Interviewer: The target is an RNA methyltransferase substrate-binding domain-containing protein from Gammaproteobacteria, possibly just one domain of it: ETRVYGENACQALFQSRPEAIVRAWFIQSVTPRFKEALRWMAGNRKAYHVVDEAELTKASGTEHHGGVCFLIKKRNGTTVQQ

The starting binder is a nanobody: QVQLVETGGGLVQAGGSLRLSCAASGSTYSIVRMGWFRQAPGKEREFVATIAPLVDTTYYADSVKGRFTISRDNGKNMVYLQMHSLKPEDTAIYYCAAAGSSLARRPGEFDYWGQGTQVTVSS

Where do they meet?

Designer: Along the target's strand from Y48 to V50, the flanking loops, and the helix carrying K35, L38 and R39. Numbering runs sequentially along each chain, with no antibody scheme. All structures and binding outcomes here are computed predictions, not measurements.

In the binder's CDR1 loop, Y29 rests on target V51, and V32 on Y48 and V50. In CDR2, L54 makes a backbone hydrogen bond to target K35, while V55 lies against L38 and R39. In CDR3, G100 hydrogen-bonds through its backbone to target H49, S102 bonds to the backbone of K46 and Y48, and L103 covers R45, K46 and A47. Binder R105 sits near the similarly charged target R45.

Interviewer: What does Y29L/T57Y do to this binder?

Designer: Predicted binding is reduced. Leucine at 29 loses the tyrosine's contact with target V51, while Y57 settles against A42 and G43, where threonine only grazed A42. Other contacts shift too: binder I31 picks up target V50 and P53 picks up Y48, but V32 leaves Y48 and V50, and G100 loses its bond to H49. Neither change can be blamed alone, and the starting design remains the current lead.

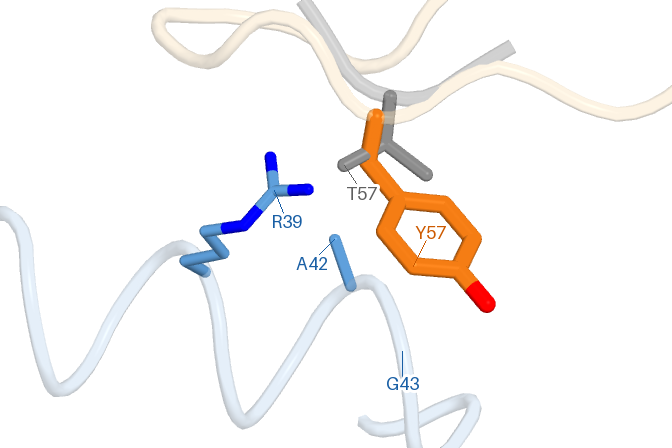
T57Y near target R39, A42 and G43, with the old side chain gray, the new one orange and target residues blue. In every panel, a dashed line is a polar contact in that particular model; the description keeps to bonds found in a majority of the models.

Interviewer: How about S101D, in CDR3?

Designer: Predicted affinity rises. Serine only brushes target A47, Y48 and H49, whereas aspartate sits against H49 and forms a salt bridge with R23. The closer fit, the charge pairing or both could contribute. This mutant becomes the current lead.

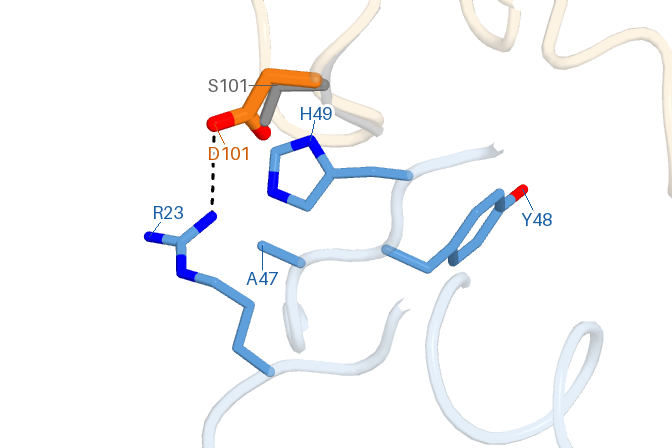
S101D with target R23, A47, Y48 and H49.

Interviewer: And D101K/S102D on that background?

Designer: It is far inferior by the score, and we keep the current lead. The mutant cannot be placed reliably, so its contacts are unknown. Plausibly, lysine faces repulsion from target R23, and aspartate cannot donate a side-chain hydrogen bond to the Y48 backbone as serine can, but the effects aren't separated.

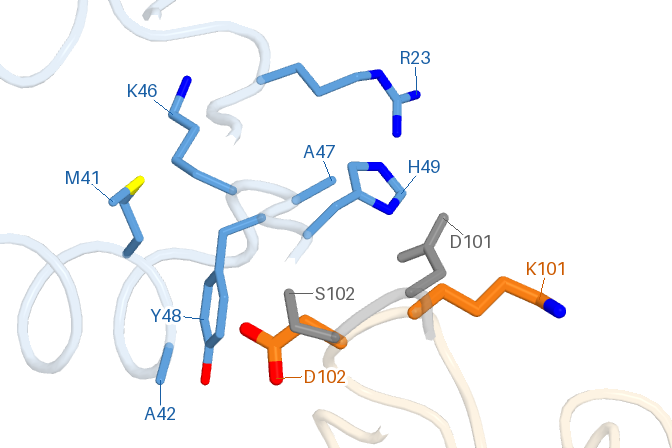
D101K/S102D amid target residues including R23, K46, Y48 and H49.

Interviewer: What happens with R105F?

Designer: Predicted binding is essentially unchanged. Phenylalanine removes the positive charge near target R45 but finds no lasting contact of its own. That suggests the neighboring like charges cost little. The current lead keeps R105.

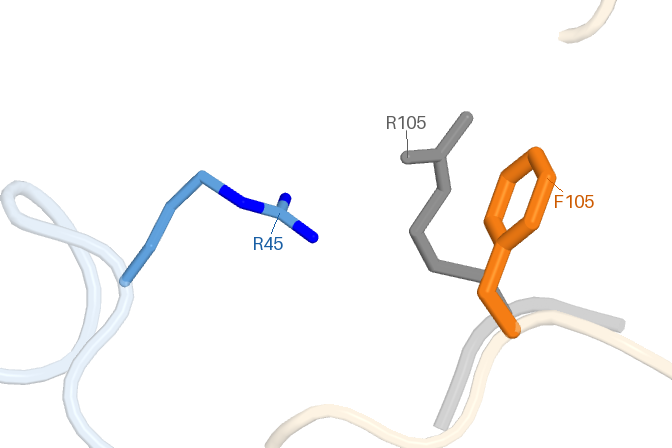
R105F shown with target R45.

Interviewer: What about Y29I/A52I, across CDR1 and CDR2?

Designer: Predicted affinity falls steeply, so the pair is dropped. In the current lead, Y29 spreads over target Q28, V50, V51 and D52, and A52 just reaches Y48. The mutant has no trustworthy bound arrangement. Losing the ring or crowding position 52 with a side chain branched near the backbone might be responsible.

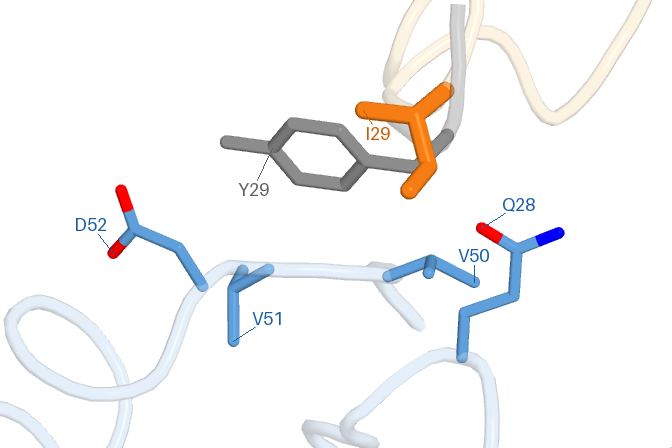
Y29I with target Q28, V50, V51 and D52.

Interviewer: And Y29T by itself?

Designer: That is computed to be unfavorable. Threonine keeps the contact with target Q28 but loses V50, V51 and D52. The broad aromatic ring seems to span a surface that a short side chain cannot, and Y29 stays.

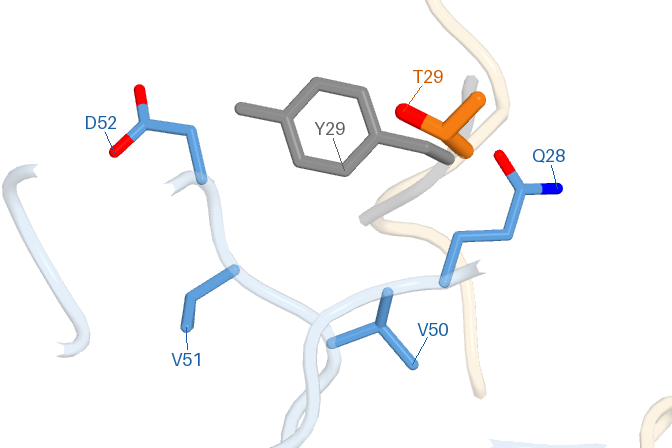
Y29T beside target Q28, V50, V51 and D52.

Interviewer: How does V32I/S102F fare?

Designer: It is predicted to be very harmful and isn't kept. Both original residues lean on target Y48, with V32 also meeting V50 and S102 bonding to the Y48 backbone. Both replacements are larger, and phenylalanine has no hydroxyl. Crowding is a reasonable guess, though the mutant's placement is too uncertain to show it.

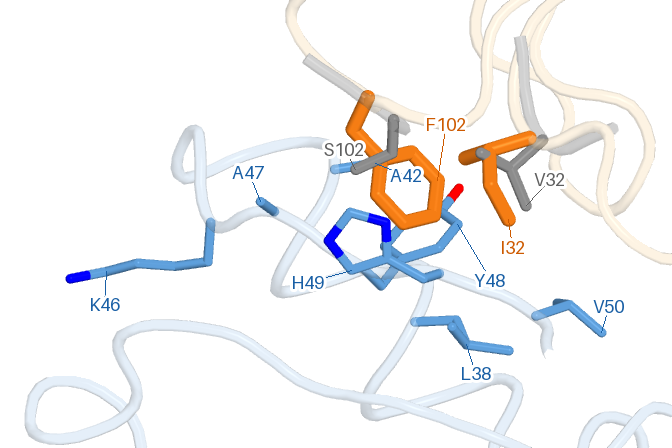
V32I/S102F laid onto the earlier design's pose, with target residues including A47, Y48 and V50.

Interviewer: What does R105Y give?

Designer: About the same predicted affinity. Tyrosine removes the like charge beside target R45, as phenylalanine does, and even with its hydroxyl it finds no stable partner on the target. The current lead stands.

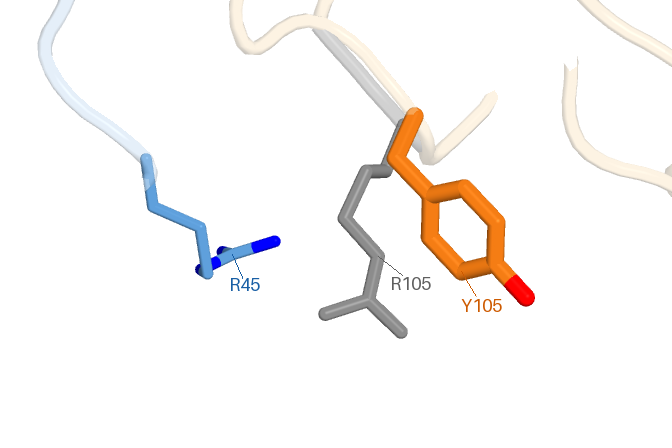
R105Y and target R45.

Interviewer: And R105K?

Designer: It is predicted to be harmless, with no gain. Lysine keeps the positive charge, but no longer sits close to target R45 or holds any other contact. This position appears to contribute little, whether charged or aromatic, and arginine remains.

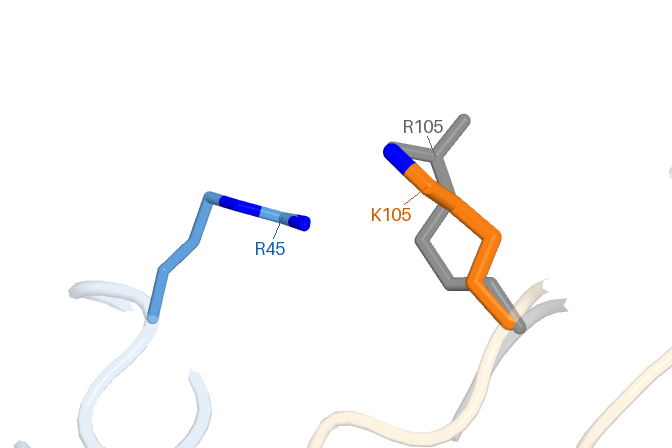
R105K with target R45.

Interviewer: What comes of Y29D/S102F?

Designer: Predicted binding is greatly reduced, and no dependable pose emerges. The mutant gives up the ring lying across target V50 and V51, along with the hydroxyl that bonds to the Y48 backbone. Both mutants containing S102F do badly, which makes it a suspect, but neither isolates it. These changes are discarded.

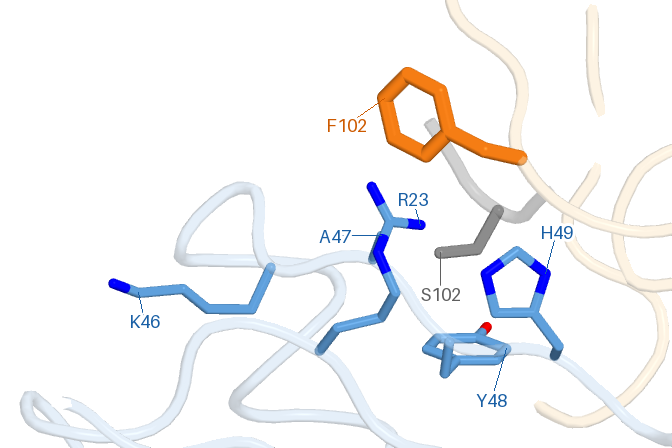
S102F laid onto the earlier design's pose, with target R23 and K46 through H49.

Interviewer: Then what about S102M alone?

Designer: It is computed to be strongly unfavorable. Methionine touches target A42, A47 and Y48, but serine's hydrogen bonds to Y48 disappear, including the one between the backbones. Binder V32 gains contact with target H49, and binder Y59 bonds to the backbone of A42, without making up the loss. I infer that a small hydroxyl-bearing residue lets CDR3 lie close along the strand, so S102 stays.

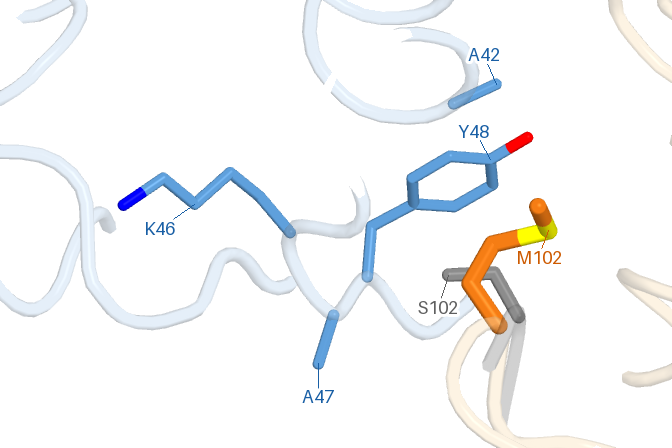
S102M with target A42, K46, A47 and Y48.

Interviewer: How does L54T/D101L compare?

Designer: By the score it is far inferior to the current lead. There, L54 rests on target T31 and makes a backbone hydrogen bond to K35, while D101 engages R23 and H49. Threonine shortens the first side chain, and leucine brings a nonpolar group to the second's polar surroundings. Either might hurt, but the mutant's contacts can't be read with confidence. Neither is carried forward.

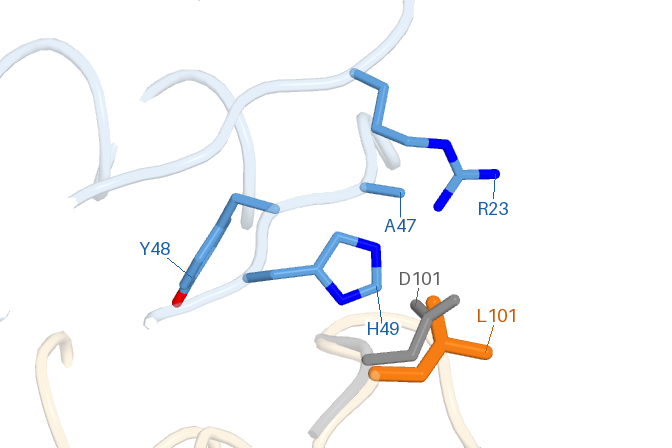
D101L with target R23, A47, Y48 and H49.

Interviewer: What about A52L, in CDR2?

Designer: Predicted binding is improved. Alanine only skims target Y48, while leucine reaches A42 on the helix, and binder V32 adds a contact with target H49. The longer hydrophobic side chain probably fills space that alanine leaves open. The current lead is now A52L/S101D.

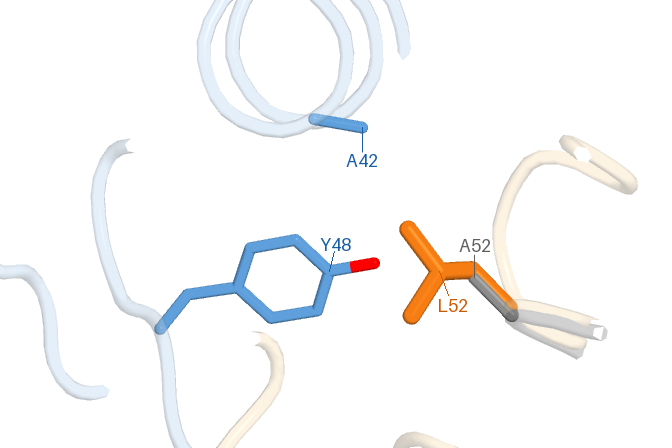
A52L with target A42 and Y48.

Interviewer: And L52D at that same position?

Designer: Predicted affinity falls sharply. Leucine's contact with target A42 gives way to glancing contacts with A42 and Y48. Aspartate has a similar branching pattern, but its charge is probably costly to take out of water beside these uncharged residues. L52 is retained.

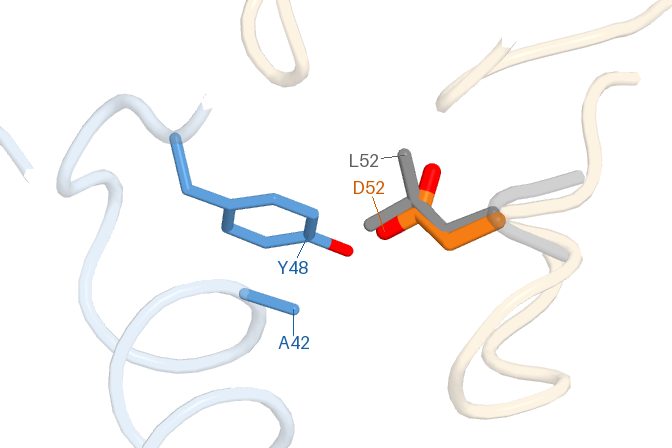
L52D beside target A42 and Y48.

Interviewer: What does T57I do?

Designer: It leaves predicted binding about unchanged. Threonine has no persistent target contact in the current lead, and isoleucine only grazes R39 and A42. Binder R105 also ceases to sit close to target R45, with no evident net benefit. The change isn't adopted.

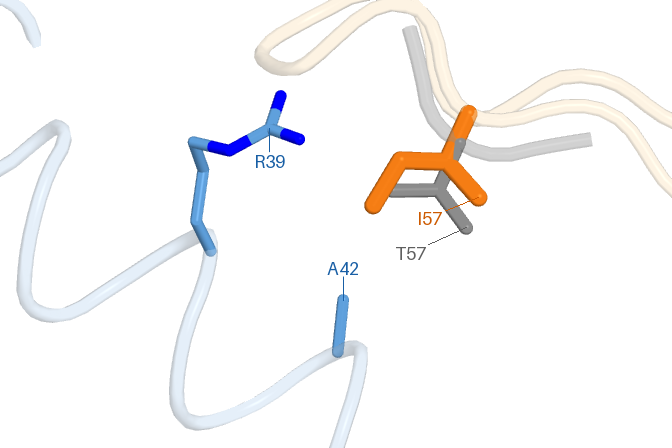
T57I near target R39 and A42.

Interviewer: And a ring there, T57F?

Designer: That is computed to be neutral. Unlike threonine, phenylalanine lies against target R39 and A42, and binder Y29 regains contact with target D52. The contacts don't explain why this brings no gain. T57 stays.

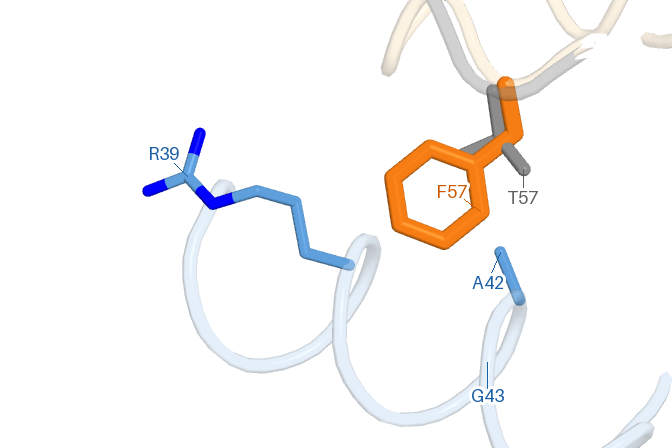
T57F with target R39, A42 and G43.

Interviewer: How about D101N?

Designer: Predicted affinity holds roughly level. Asparagine loses the salt bridge to target R23 but stays against H49. So the earlier gain over serine may owe more to a polar side chain of this size fitting against H49 than to the charge. The current lead keeps D101.

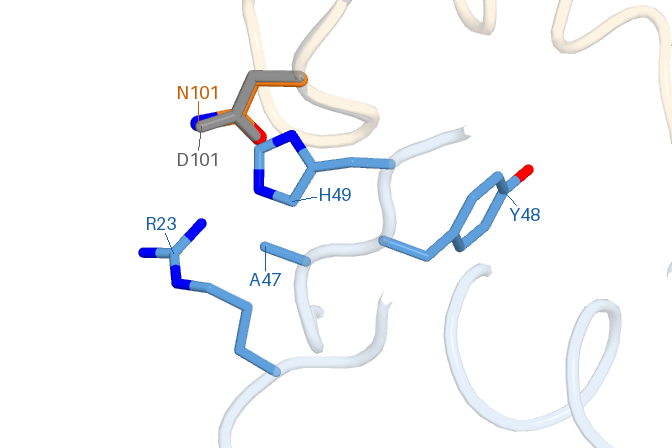
D101N with target R23, A47, Y48 and H49.

Interviewer: What happens with G100R/L103D?

Designer: The pair is predicted to be helpful and joins the current lead. Arginine at 100 preserves glycine's backbone hydrogen bond to target H49 and adds no steady contact. Aspartate at 103 gives up leucine's contact with K46, stays against R45 and A47, and forms a salt bridge with R45. Matching that positive loop with an acid is a plausible explanation, but neither change is tested alone.

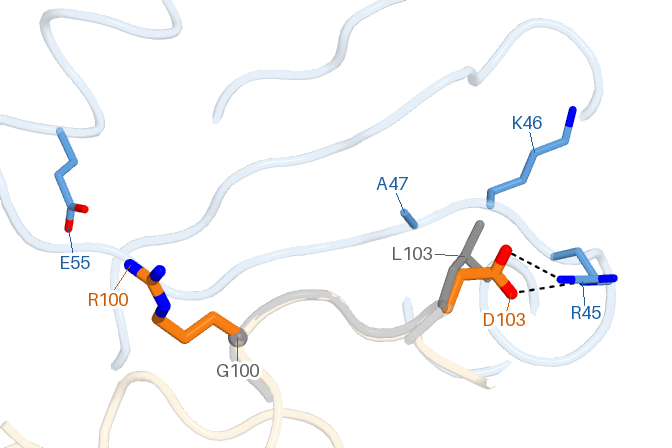
G100R/L103D with target R45, K46, A47 and E55.

Interviewer: Which design is best overall?

Designer: The one carrying A52L/G100R/S101D/L103D. It is far superior to the start by the score, and its interface is predicted with confidence. Its sequence is: QVQLVETGGGLVQAGGSLRLSCAASGSTYSIVRMGWFRQAPGKEREFVATILPLVDTTYYADSVKGRFTISRDNGKNMVYLQMHSLKPEDTAIYYCAAARDSDARRPGEFDYWGQGTQVTVSS

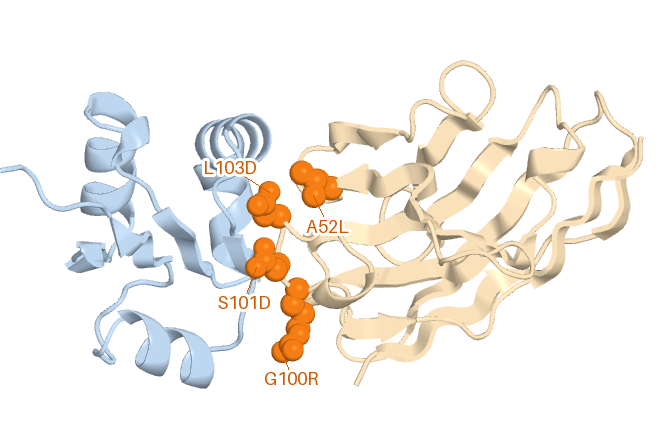
The whole final complex, with the target pale blue, the binder pale orange and side chains that differ from the start as orange spheres.

Interviewer: So what does this target want from a binder?

Designer: The predictions favor a CDR3 held along the target's strand by backbone hydrogen bonds from binder positions 100 and 102, with serine at 102 against Y48. At 101 they favor aspartate or asparagine against target H49. Aspartate at 103, facing target R45, is favored in combination with arginine at 100.

Around that, they favor hydrophobic contact: tyrosine at binder position 29 over target V51, and leucine at 52 against A42. Binder V32 covers target Y48 and V50, while L54 and V55 cover the helical surface around L38, although the individual contributions of those valines and L54 are untested.

The clearest things to avoid are methionine at 102, aspartate at 52 and shrinking Y29 to threonine. Paired changes also cast doubt on phenylalanine or aspartate at 102, and on lysine or leucine at 101. Adding bulk at 57 or replacing the arginine at 105 brings no predicted benefit.